Scientist: What surface does this nanobody cover on its target, a bacterial SRPBCC domain-containing protein?

Colleague: A charged, polar stretch of strands and a loop, an adjoining hydrophobic loop, and part of a helix. These structures and all effects on binding are model predictions, plausible but unmeasured.

Scientist: Here are the sequences, numbered sequentially rather than by an antibody scheme.

Target: MKVVEVRRTIDAPPGKVWAILTDAKALQSSRLGITRIEGDIAPGSRFKLWAEVSPDRAFSLRVAECEANRHMVWEGGMPLGLFTGRRHYHLTPAGGGTELHIREEFTGLLSGLIWKSMPDLNPAFNQMADGVKRLAEGGRVEP

Starting nanobody: QVQLVESGGGLVQPGRSLRLSCAASGYTIRNSPIAWYRQAPGKQRELVASIISESLIVYADSVKGRFTISRDNGKNTVYLQMNSLKPEDTAVYYCNVDGYDYWGQGTQVTVSS

Structure prediction before any mutation:
Amino acid sequence: MKVVEVRRTIDAPPGKVWAILTDAKALQSSRLGITRIEGDIAPGSRFKLWAEVSPDRAFSLRVAECEANRHMVWEGGMPLGLFTGRRHYHLTPAGGGTELHIREEFTGLLSGLIWKSMPDLNPAFNQMADGVKRLAEGGRVEP
Amino acid sequence: QVQLVESGGGLVQPGRSLRLSCAASGYTIRNSPIAWYRQAPGKQRELVASIISESLIVYADSVKGRFTISRDNGKNTVYLQMNSLKPEDTAVYYCNVDGYDYWGQGTQVTVSS
């Protein structure tokens, strides 16, 4: 199993972070490393995502798990246990703010081979997490 | 709506060749993962060949050197060239794009003497 992950402390409540993570327009327009999304990010939905690390290739994903304001999983890959990527988003309340944990796990018979052909994903994960933090903290604070 | 239509299957003698085609509509295959799978009677579906990325093409060991996966982005079509066919290649062949979501109806290949 291969893993990439990142953590950030965000000075915004989990609901605000969640709203960003489920807003396809915000995600593709905010320099998060996502250039385009087709479809909705909602429970059980399927969507396509284009990323700066592979700009000409769409990734077909589904929202495999979704617990509002707490946890979401994006899942994609190949069928028959050949390759699966599962990206977890965990939101934990922390003193009026949120701890964001993004973790992606790569499994399956071809995961070792595919992992070797992939670029280093750590910069993209940091870019994503920093962008979500920036968006969540950059909004107006309401009374 | 995405549709995948496989064609080119048939009954052939061992040692012969077939070329399978998979025409896609409602979905552009350019730069997407593409694959061929097969399922023989009483067997599980198995990967035959995949273009996972521009730099990563995989084949099942049983077909290496005999089968070639390709695509024509202009025709939005995926191909499988099958040479030196063996009775063990008898199966329904399925085209798949984007991994989980898009499968064709399949085309039967029967290799029999």

Each variant is compared with the working design, the best so far. What does D101Y in CDR3 do?

Colleague: The binder's D101 forms a salt bridge with target R46. With tyrosine, predicted binding is unchanged. The ring lies against target R46 and S60, perhaps making up for the lost charge pair. We keep the starting design.

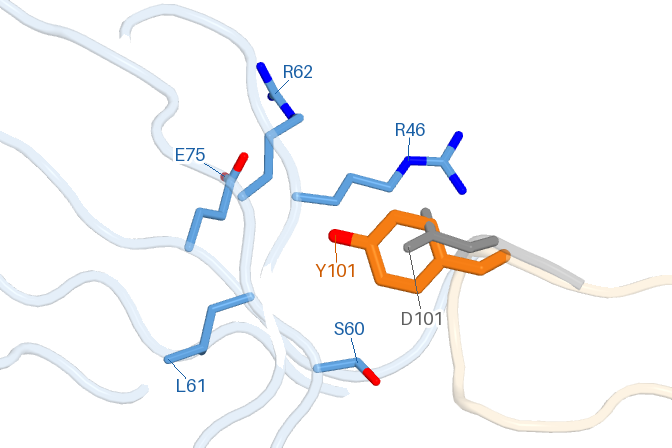
D101Y near target R46 and S60, with the old side chain gray, the new one orange and target residues blue. These views use one predicted model apiece and draw its polar contacts as dashes; the text counts only contacts that most of the models share.

Scientist: And Y27L+I52L?

Colleague: In CDR1, Y27 rests on target K48; in CDR2, I52 contacts target M78 and I114. The variant ranks far worse. L52 keeps those partners, but L27 only grazes K48, and binder Y100 loses some packing. Losing the ring's broad face against lysine may matter, though either mutation could be responsible.

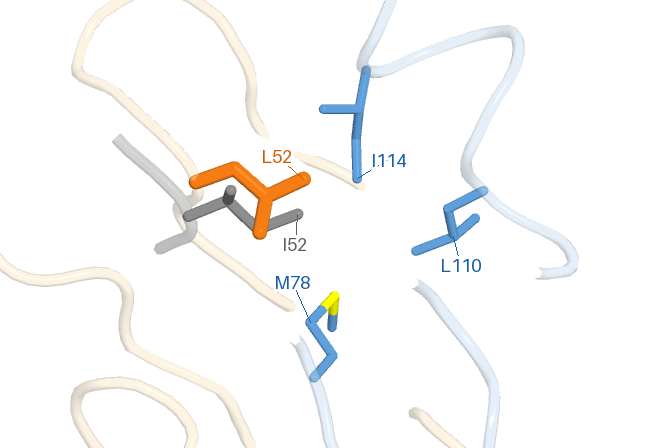
I52L beside target M78, L110 and I114.

Scientist: What about N31R+Y100M?

Colleague: N31 in CDR1 touches target D56. Y100 in CDR3 lies along target G76 to P79, hydrogen bonding to T84 and the M78 backbone. The pair is predicted to be harmless but no help, so we leave it. R31 gains a salt bridge to D56, while M100 keeps only the target's G76 and G77. Gain and loss may cancel.

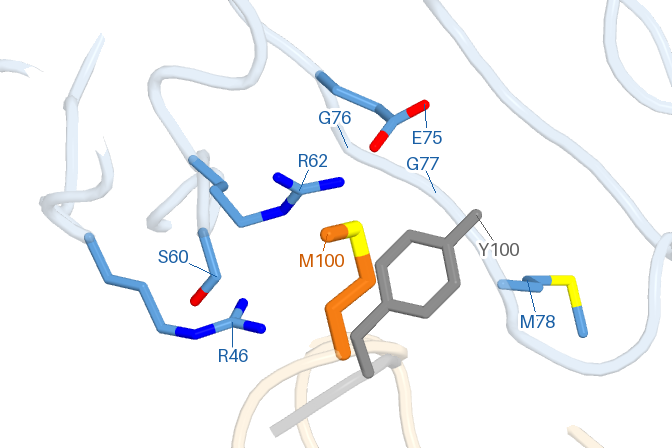
Y100M near target G76, G77 and M78.

Scientist: How does P33Q in CDR1 fare?

Colleague: The proline sits against target R57. Glutamine is expected to enhance affinity, and this becomes the working design. Q33 hydrogen bonds to the target's G77 backbone and packs against M78. Binder N31 also gains a backbone hydrogen bond with target A58, and framework L47 reaches M78. These gains apparently outweigh binder D98's lost hydrogen bond to target S60 and reduced packing by binder Y100.

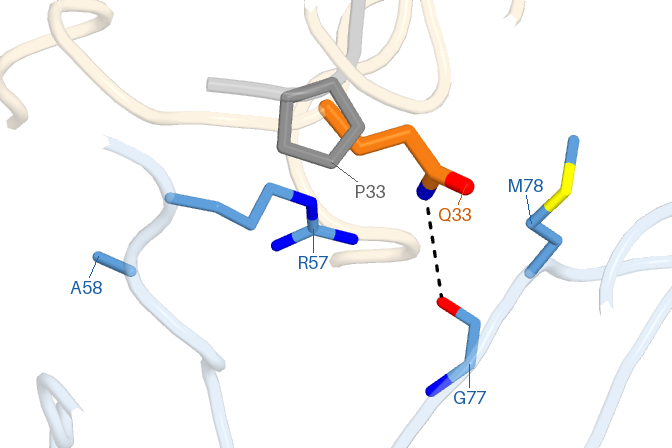
P33Q among target R57, A58, G77 and M78.

Scientist: From there, N31D+E54P?

Colleague: N31 now lies along target D56, R57 and A58, hydrogen bonding to the backbone, while E54 in CDR2 puts a negative charge near D56. Predicted binding is improved, and both mutations carry forward. D31 hydrogen bonds to target W50, P54 packs against D56, and binder Y27 gains a hydrogen bond to target S60. Added bonding and relief of repulsion at 54 could each contribute.

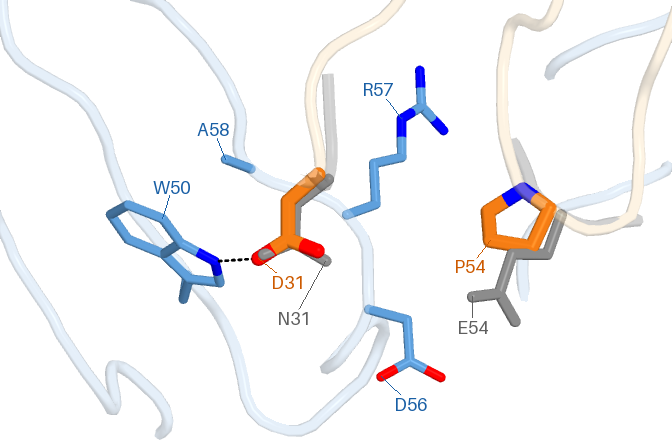
N31D+E54P with target W50, D56, R57 and A58.

Scientist: What happens with L56Y+D98L?

Colleague: L56 in CDR2 rests on the target helix at L113, I114 and S117, and D98 in CDR3 touches target S60. Predicted affinity is far lower. No reliable binding arrangement emerges, so there are no new contacts to interpret. Tyrosine might crowd the helix, or leucine might suit the polar strand poorly.

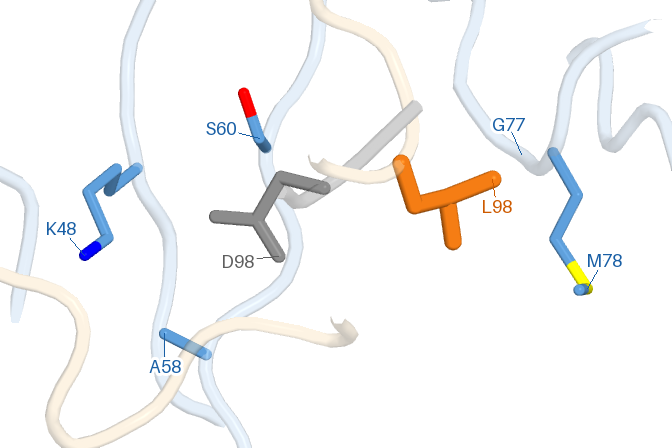
D98L, overlaid on the earlier design's pose, near target K48, A58 and S60.

Scientist: And D31M+N96W?

Colleague: D31 has its hydrogen bond to target W50, while N96 in CDR3 just brushes target P79. This pair is predicted to be very harmful. W96 packs against target M78 and P79, but M31 loses the W50 bond. Binder Y27 also loses its hydrogen bond to target S60, and binder T28 and S32 lose theirs to target K48. The added hydrophobic contact seems a poor trade for that polar network.

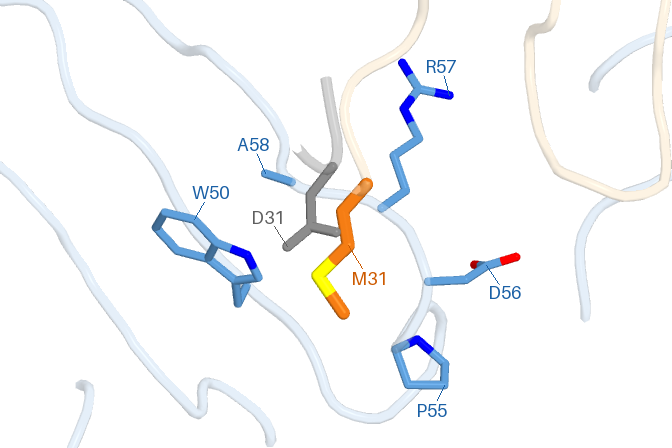
D31M beside target W50, D56 and R57.

Scientist: Suppose we take I52L+P54V?

Colleague: I52 sits against target M78 and I114, and P54 against target D56. The variant ranks worse. L52 keeps its packing and makes a backbone hydrogen bond to target R57, and binder D98 gains a salt bridge with target K48. However, V54 hardly reaches D56, and binder Q33 loses contact with M78. The looser fit may cost more than the new bonds supply.

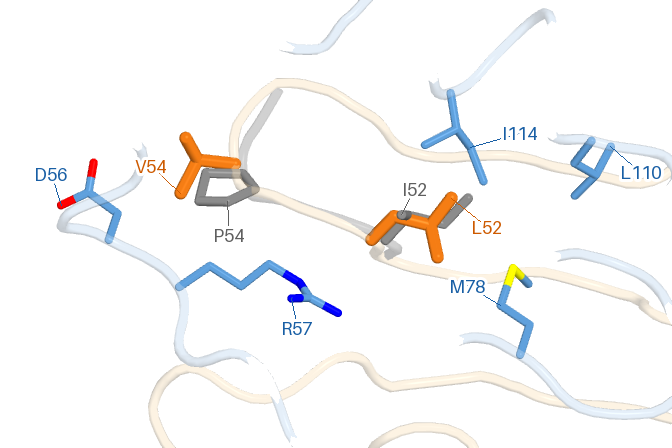
I52L+P54V near target D56, R57, M78 and I114.

Scientist: What do you expect from I57T+Y100L?

Colleague: The binder's I57 in CDR2 has no consistent target contact, and Y100 by now packs only against target R46. Predicted affinity is higher, making this the working design. T57 still has no steady partner, L100 still rests on R46, and binder D31 now sits close to the like-charged target D56. The contacts don't explain the gain, and neither mutation can be credited alone.

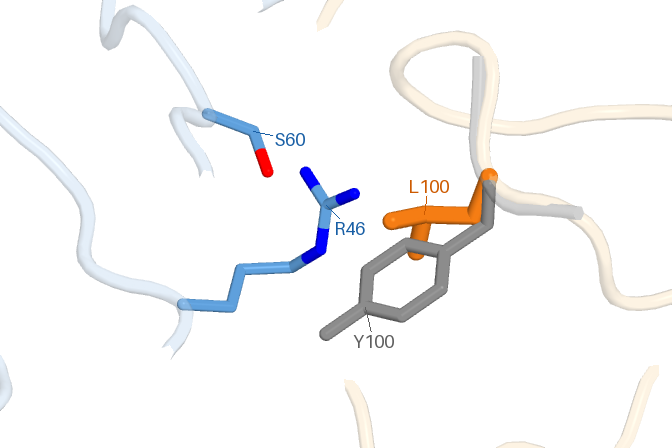
Y100L next to target R46 and S60.

Scientist: How about T28E+G99H?

Colleague: T28 in CDR1 hydrogen bonds through its backbone to target K48, and G99 in CDR3 skims target G77, M78 and P79. Here predicted binding is reduced. E28 keeps the backbone bond, and H99 packs against that same target loop. With no contact lost, the cause is unclear, though CDR3 may need glycine's flexibility.

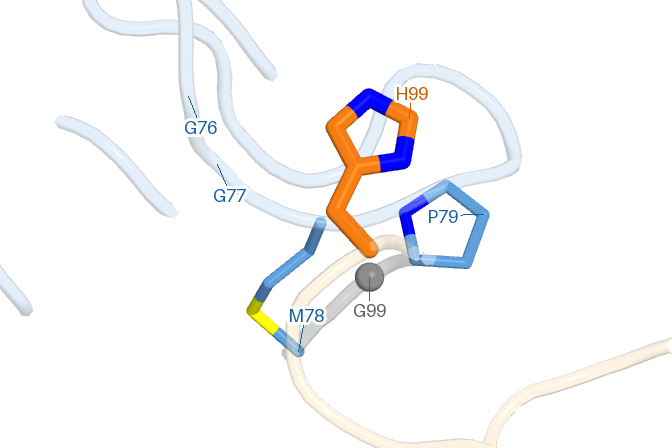
G99H against target G77, M78 and P79.

Scientist: And I52V+L56T in CDR2?

Colleague: I52 contacts target M78 and I114, with a backbone hydrogen bond to R57, and L56 covers target L113, I114 and S117. The combination is expected to reduce affinity. V52 no longer reaches M78, and T56 hydrogen bonds to S117 but leaves L113 and I114. The shorter side chains probably bury too little of this hydrophobic patch.

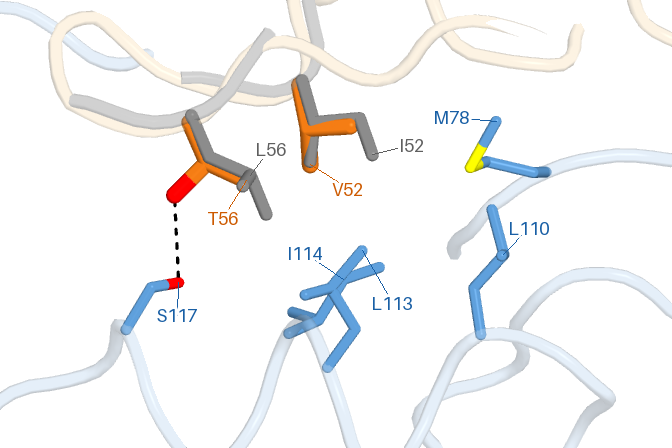
I52V+L56T facing target M78, L113, I114 and S117.

Scientist: What about D31N+G99K?

Colleague: D31 bonds to target W50 and lies close to target D56, while G99 lightly touches the target's M78 loop. The variant ranks far worse, and its placement on the target is too uncertain to read contacts. Earlier designs accommodate N31, which makes lysine at 99 the likelier culprit, but that is an inference.

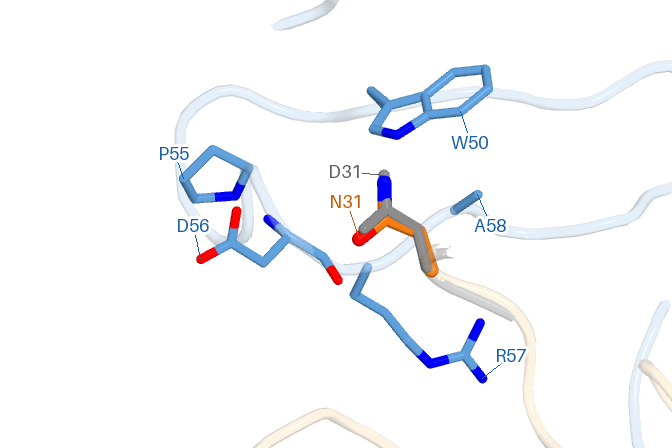
D31N, overlaid on the earlier design's pose, near target W50, D56 and A58.

Scientist: How does Y27T+D98W compare?

Colleague: Y27 lies on target K48 and hydrogen bonds to target S60, which D98 also touches. Predicted binding is sharply reduced. T27 hydrogen bonds to K48, and W98 reaches target G77, M78 and F83, with new backbone bonds from binder positions 98 and 99. Yet binder Q33, I52 and P54 lose contacts with target M78, R57 and D56, respectively. The bulky tryptophan may displace the other loops, and the missing tyrosine may add to the cost.

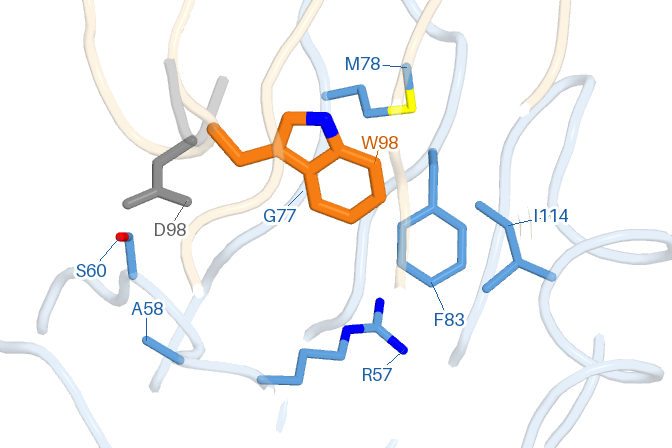
D98W among target S60, G77, M78 and F83.

Scientist: And D31E?

Colleague: D31 hydrogen bonds to target W50 and runs along target D56 to A58. Predicted affinity stays about the same, so aspartate remains. E31 gives up packing on A58 but retains the backbone bond there and the bond to W50. Either acid seems able to accept that hydrogen bond.

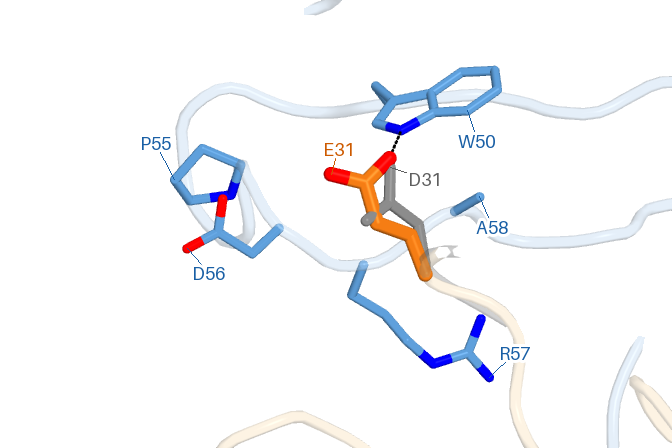
D31E alongside target W50, D56, R57 and A58.

Scientist: What does I52Y+D98Q do?

Colleague: I52 is tucked against target M78 and I114, and D98 against target S60. The pair is predicted to be strongly harmful, and no trustworthy pose is found. Tyrosine may be too large for its site, or losing the short acid near target K48 may hurt.

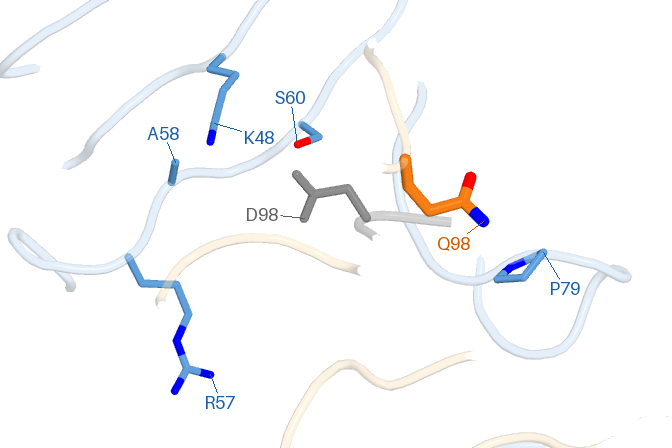
D98Q near target K48, A58 and S60.

Scientist: Which design is best overall?

Colleague: The one carrying N31D+P33Q+E54P+I57T+Y100L. It ranks far better than the start, with a confidently predicted interface.

Final nanobody: QVQLVESGGGLVQPGRSLRLSCAASGYTIRDSQIAWYRQAPGKQRELVASIISPSLTVYADSVKGRFTISRDNGKNTVYLQMNSLKPEDTAVYYCNVDGLDYWGQGTQVTVSS

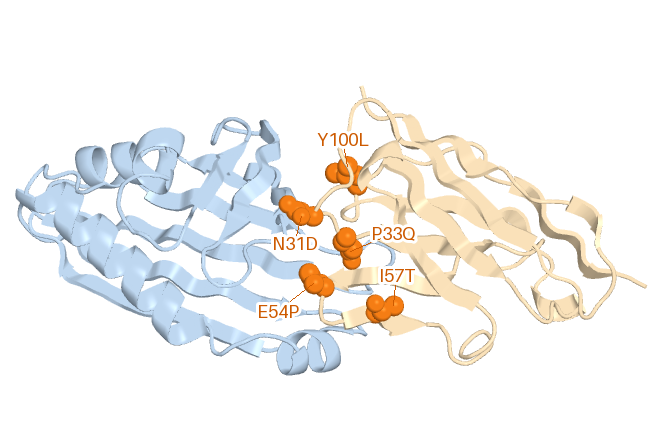
The whole final complex, with the target pale blue, the binder pale orange and side chains that differ from the start as orange spheres.

Scientist: So what does this target want from a binder?

Colleague: The predictions favor a polar CDR1 network: binder Y27, T28 and S32 engaging target K48 and S60, either acid at 31 accepting a hydrogen bond from target W50, and Q33 reaching the target's G77 backbone. Of the gains, only P33Q is isolated.

They also favor medium-sized hydrophobic residues, binder I52 and L56, on target M78 and the L113 and I114 patch, with binder P54 against target D56. Framework Y37, R45, L47 and W103 cover the target loop from M78 to L82. In CDR3, the predictions favor small residues, D98 and G99, while leucine suffices at 100.

Avoid trading the ring at 27 for a smaller side chain, reshaping 52 or 56, or adding bulk at 96, 98 or 99. Those warnings all come from paired mutations, so individual blame is uncertain. Still, extra contacts repeatedly fail to improve predicted binding when existing ones are lost.